Point mutations in a nanobody designed against a PRC-barrel domain protein

The starting design is a nanobody (VHH) modelled with its three CDR loops and part of its framework against a PRC-barrel domain-containing protein from the Terrabacteria group.

Target sequence: MAMENIRQWEGSDVVDPDKARIGRLEDVYFDAETDEPLFVTVHTGLFGRHLTFVPTENASLGQGYLQVARYKTEVSNAPQLEPGGDLSPTDEERVFKYYGLDYQPAATESGRRLVRR

Starting nanobody: QVQLVESGGGLVQAGGSLRLSCAVSGRTSNIYPLGWFRQAPGKEREFVAGIDIDIDSTYVADSAKGRFTISRDNAKNSVYLQMDSLKPEDTALYYCAAQEFYIDPDGSGAHRNDYWGQGTQVTVSS

Numbering runs sequentially along each chain, not by an antibody scheme. Binder P33, F37, F47, A97 and Q99 gather around the target loop bearing L46, F47 and R49. In CDR2, D52 and D54 form salt bridges with K72 on a target helix, and I55 rests against target K72 and T73. CDR3 reaches target strand residues D13, V15 and Y65 and the nearby loops. All structures, and all gains, losses and ties in binding, are computed estimates rather than measurements.

Mutant 1. The D54F substitution in CDR2 is predicted to reduce affinity greatly. The aspartate lies against target K72 and pairs with its charge, whereas phenylalanine cannot form a salt bridge. That loss is a plausible cause, although the mutant cannot be placed reliably on the target.

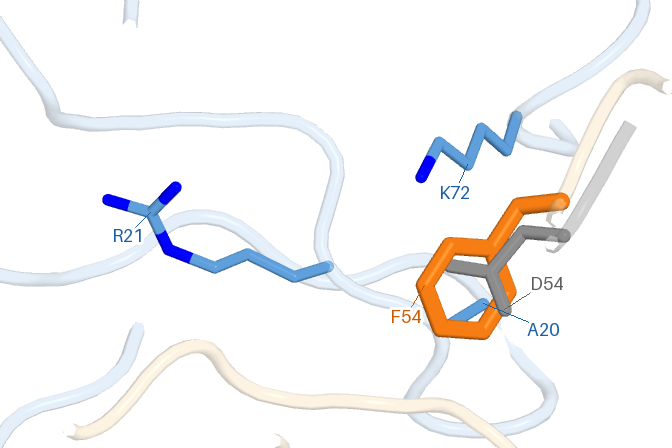
D54F is overlaid on the earlier pose near target A20, R21 and K72, with the old side chain gray, the new one orange and target residues blue. Each close-up shows one of several predicted models, with close polar atoms joined by dashes; the description keeps to bonds found in a majority of the models.

Mutant 2. Per the model, F101Y in CDR3 probably lowers affinity. Both rings sit against target D13, V15 and R21, so the contacts do not explain the drop. The added hydroxyl may be costly to bury without a hydrogen-bond partner.

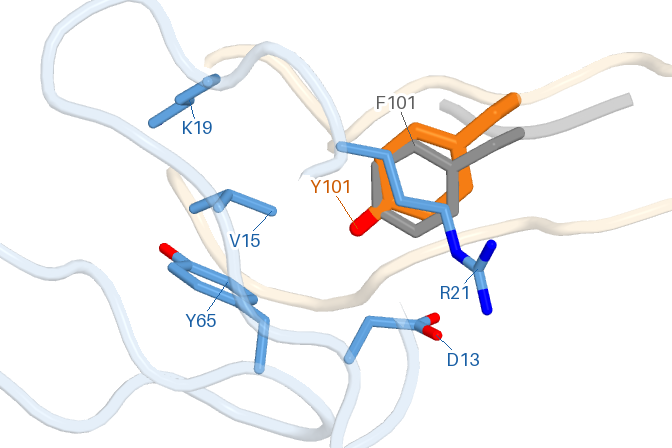
F101Y is shown with target D13, V15, K19, R21 and Y65.

Mutant 3. According to the prediction, the F101N mutant binds far worse than the incumbent, the best design so far. No dependable binding geometry emerges. A small polar amide presumably cannot replace the ring's nonpolar contact with target V15 and its neighbours.

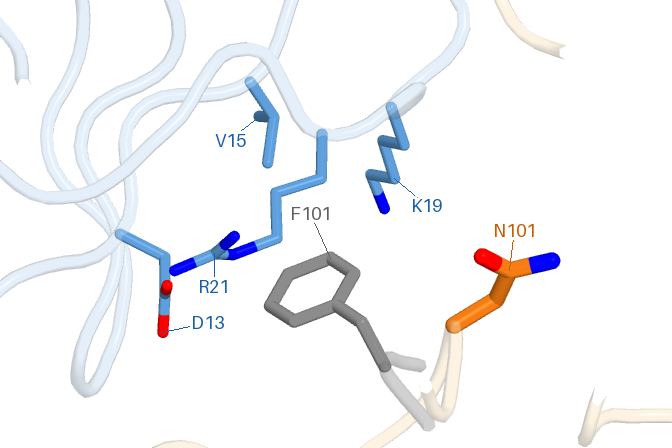
F101N is overlaid on the earlier pose beside target D13, V15, K19 and R21.

Mutant 4. If R112P is made in CDR3, binding is expected to be comparable. Proline still touches target D13 but gives up the salt bridge, and binder G107 loses its backbone hydrogen bond to target Y65. Removing a positive charge from beside target R21 and R24 may offset these losses.

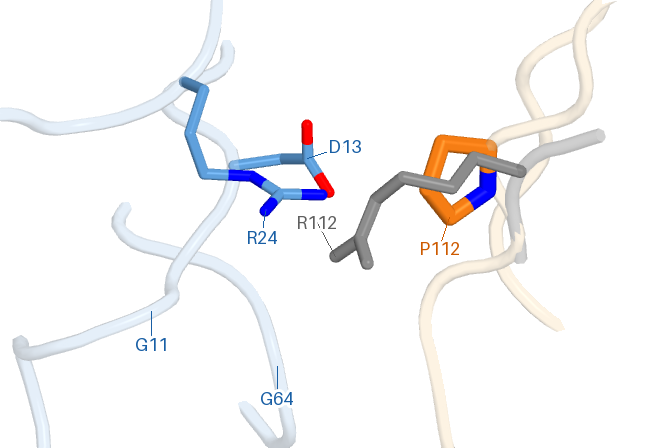
R112P is shown with target G11, D13, R24 and G64.

Mutant 5. I55D in CDR2 is predicted to be detrimental to binding relative to the incumbent. Isoleucine leans on target K72 and T73, whereas aspartate finds no lasting partner. Target K72 also loses its salt bridge with binder D52 and its packing with D54, suggesting that the hydrophobic side chain helps seat the whole loop.

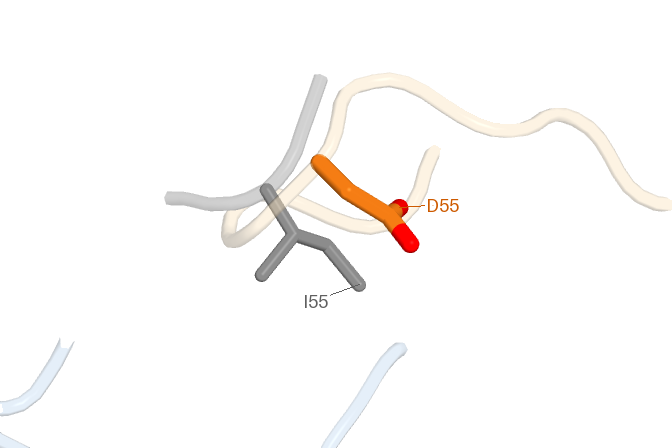
I55D is shown with the old binder overlaid on the new pose and no target residue near enough to draw.

Mutant 6. The G109N substitution in CDR3 is neutral with respect to predicted affinity. Glycine and asparagine both merely graze target Q63, so the added amide appears to have little to engage.

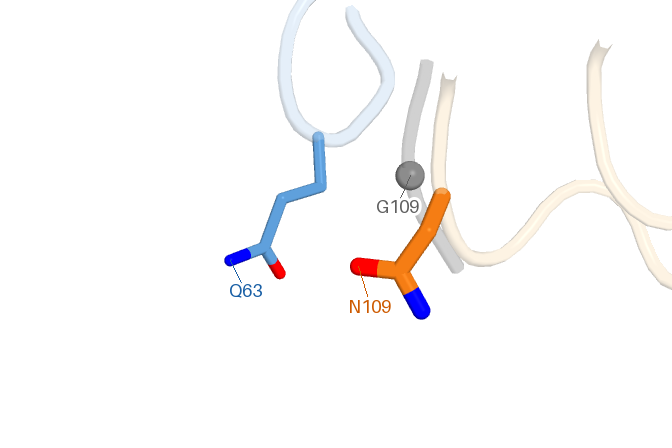
G109N is shown beside target Q63.

Mutant 7. Per the model, F101W probably weakens binding. Tryptophan retains the contacts with target D13, V15 and R21 and adds a hydrogen bond to D13, but the bond from the binder G107 backbone to target Y65 disappears. The larger ring may shift the rest of CDR3.

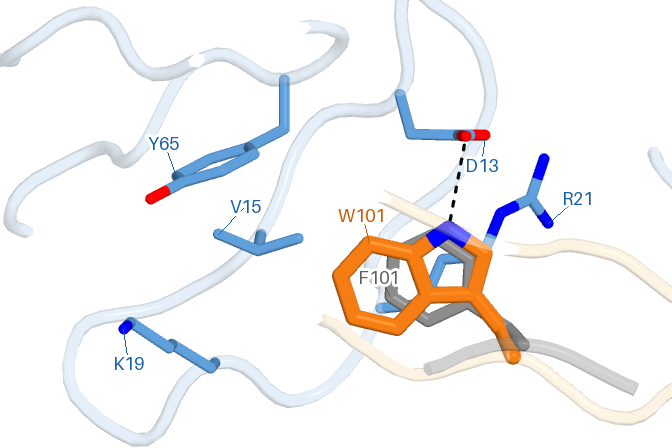
F101W is shown among target D13, V15, K19, R21 and Y65.

Mutant 8. The S108Y mutant, altered in CDR3, is predicted to bind worse than the incumbent. Serine has only a glancing contact with target Q63, and the mutant's placement is uncertain, so the contacts give no explanation. A bulky ring might disturb the loop's conformation.

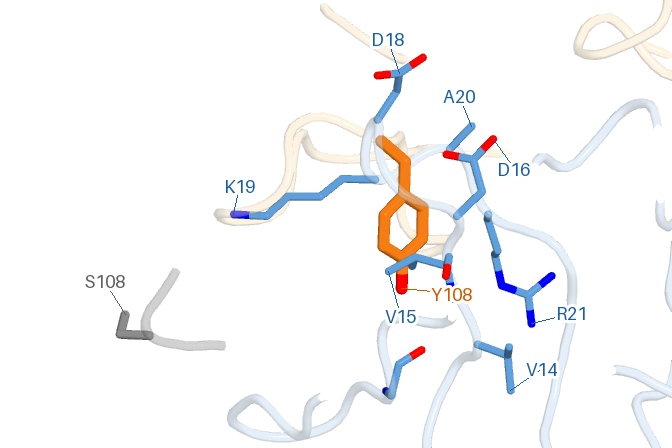
S108Y is overlaid on the earlier pose near target residues including V15, K19, A20 and R21.

Mutant 9. With S108L, modelled binding is likely to be comparable. Leucine, like serine, only brushes target Q63, and its extra hydrophobic surface apparently finds nothing to cover.

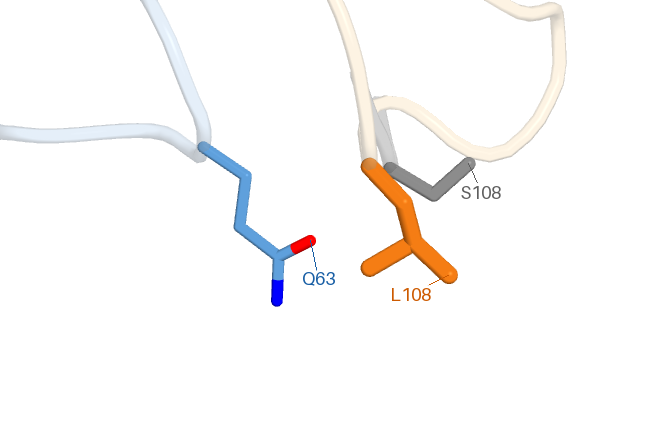
S108L is shown beside target Q63.

Mutant 10. Relative to the incumbent, S108N is predicted to be neutral for binding. Contact with target Q63 stays marginal, and the amide gains no hydrogen bond across the interface.

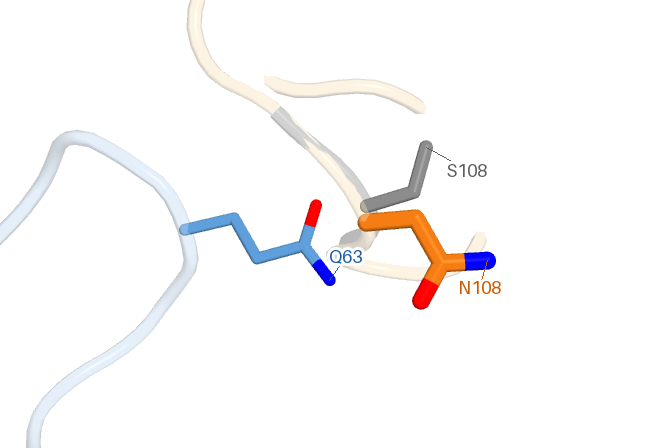
S108N is shown next to target Q63.

Mutant 11. The A110Y substitution in CDR3 reduces predicted affinity. Alanine lies against target Y65 and makes a backbone-to-backbone hydrogen bond with Q63. Tyrosine hydrogen-bonds to target D13 and R21 and contacts G64 and Y65, but the backbone bond is gone and binder F101 loses contact with D13 and V15. The new ring seems to compete with F101 for the same surface.

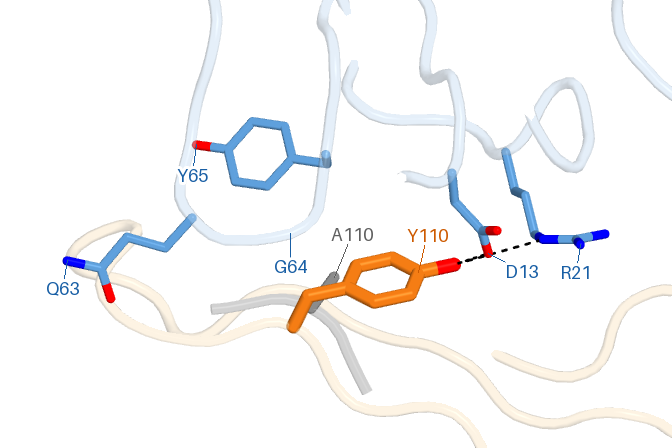
A110Y is shown with target D13, R21, Q63, G64 and Y65.

Mutant 12. Per the model, F101E probably lowers affinity sharply. The mutant has no well-defined position on the target. Glutamate removes the aromatic surface and would bring a negative charge near target D13, which may outweigh any attraction to R21.

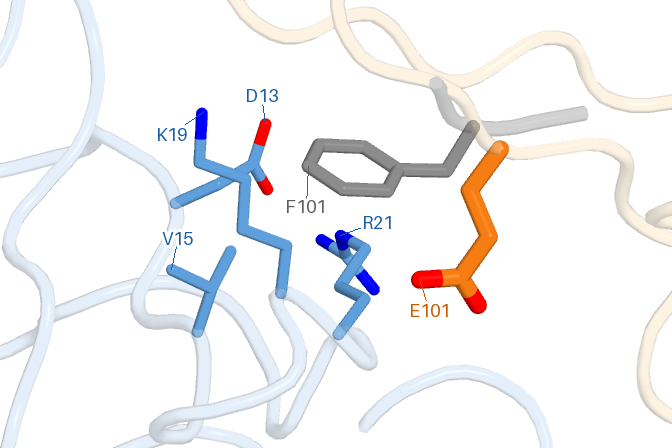
F101E is overlaid on the earlier pose beside target D13, V15, K19 and R21.

Mutant 13. According to the prediction, the S108A mutant binds about as well as the incumbent. Alanine skims target Q63 as serine does, suggesting that the hydroxyl contributes little.

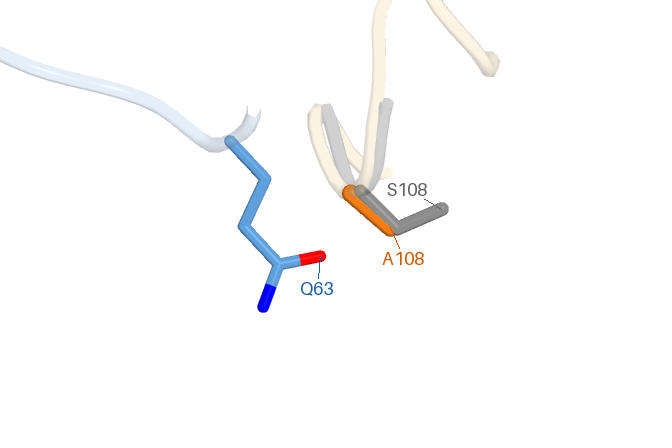
S108A is shown with target Q63.

Mutant 14. If Y32N is made in CDR1, binding is expected to be better. Tyrosine has no persistent target contact, and asparagine only just reaches target K72. Elsewhere, however, binder P33 and framework F47 both gain contact with the target's F47. Removing the large ring may let the nanobody settle more closely around that hydrophobic loop. This mutant becomes the incumbent.

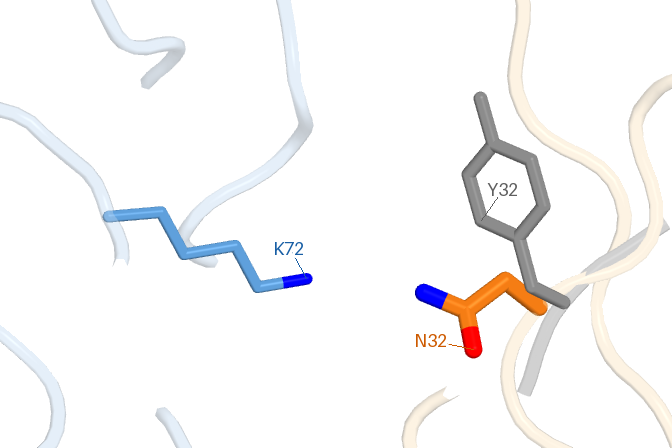
Y32N is shown beside target K72.

Mutant 15. G107D in CDR3, added to Y32N, is predicted to be beneficial for binding. In the incumbent, glycine makes only slight contact with target Y65. Aspartate both hydrogen-bonds to that tyrosine and lies against it, while binder A110 gains contact with target G64. A short hydrogen-bond acceptor plausibly secures this part of CDR3. The mutation is carried forward with Y32N.

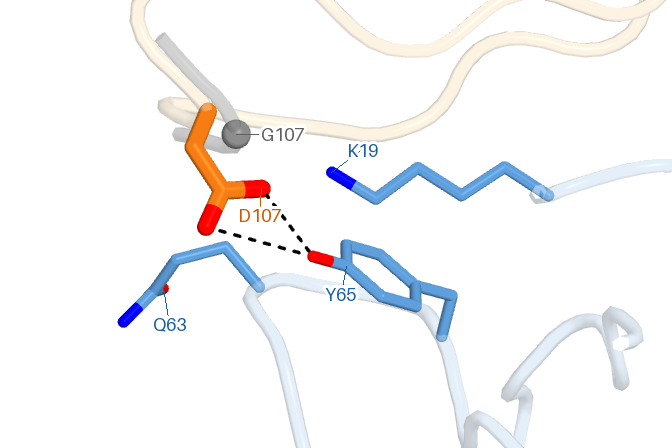
G107D is shown with target K19, Q63 and Y65.

Mutant 16. The Q99R substitution in CDR3 reduces computed affinity. Glutamine rests against target F47, whereas arginine loses that contact and puts a positive charge near target R21. Binder A110 also parts from target G64. Repulsion and lost packing apparently outweigh a new salt bridge between binder D107 and target K19.

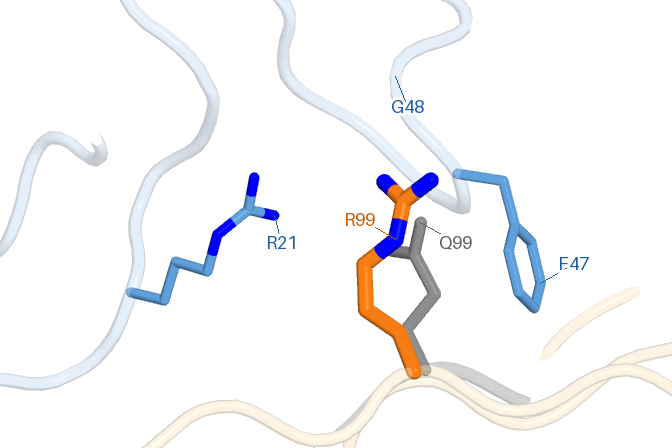
Q99R is shown with target R21, F47 and G48.

Mutant 17. Per the model, I51F in CDR2 probably leaves affinity about the same. Isoleucine scarcely reaches target L46 and phenylalanine makes no consistent contact, so little changes at the interface. The mutation is not kept.

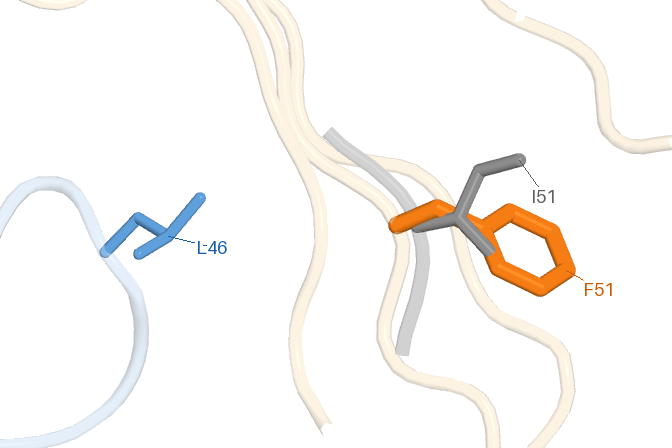
I51F is shown near target L46.

The best design overall carries Y32N and G107D. It is predicted to bind far better than the starting nanobody, with moderate confidence in the modelled interface.

Final nanobody: QVQLVESGGGLVQAGGSLRLSCAVSGRTSNINPLGWFRQAPGKEREFVAGIDIDIDSTYVADSAKGRFTISRDNAKNSVYLQMDSLKPEDTALYYCAAQEFYIDPDDSGAHRNDYWGQGTQVTVSS

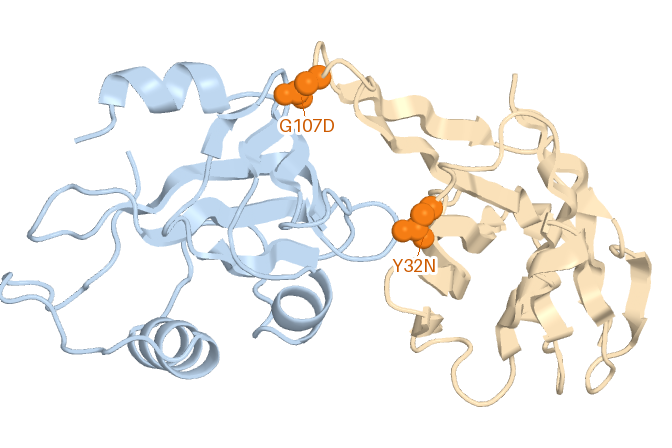
The final complex shows the target in pale blue and the binder in pale orange, with the Y32N and G107D side chains as orange spheres.

The predictions favor a binder that holds three regions of this target together. On the strands, they favor phenylalanine at binder position 101, against target D13, V15 and R21; larger aromatics do worse there, and asparagine or glutamate far worse. Target Y65 is served by hydrophobic I103, hydrogen-bonding D107 and a small A110 whose backbone pairs with target Q63. At the helix, the preferred arrangement is acidic D52 and D54 for target K72, with hydrophobic I55 alongside. Around target L46 and F47, it is a largely nonpolar surface from binder P33, F37, F47, Y59 and A97, with uncharged Q99, and asparagine rather than tyrosine at position 32.

The changes tried at binder positions 51, 109 and 112, and the non-aromatic ones at 108, make little predicted difference. The predictions disfavor tyrosine at 108 or 110, phenylalanine in place of the acid at 54, a further acid at 55, and a positive charge at 99. A new hydrogen bond or salt bridge appears not to pay when it costs established contacts.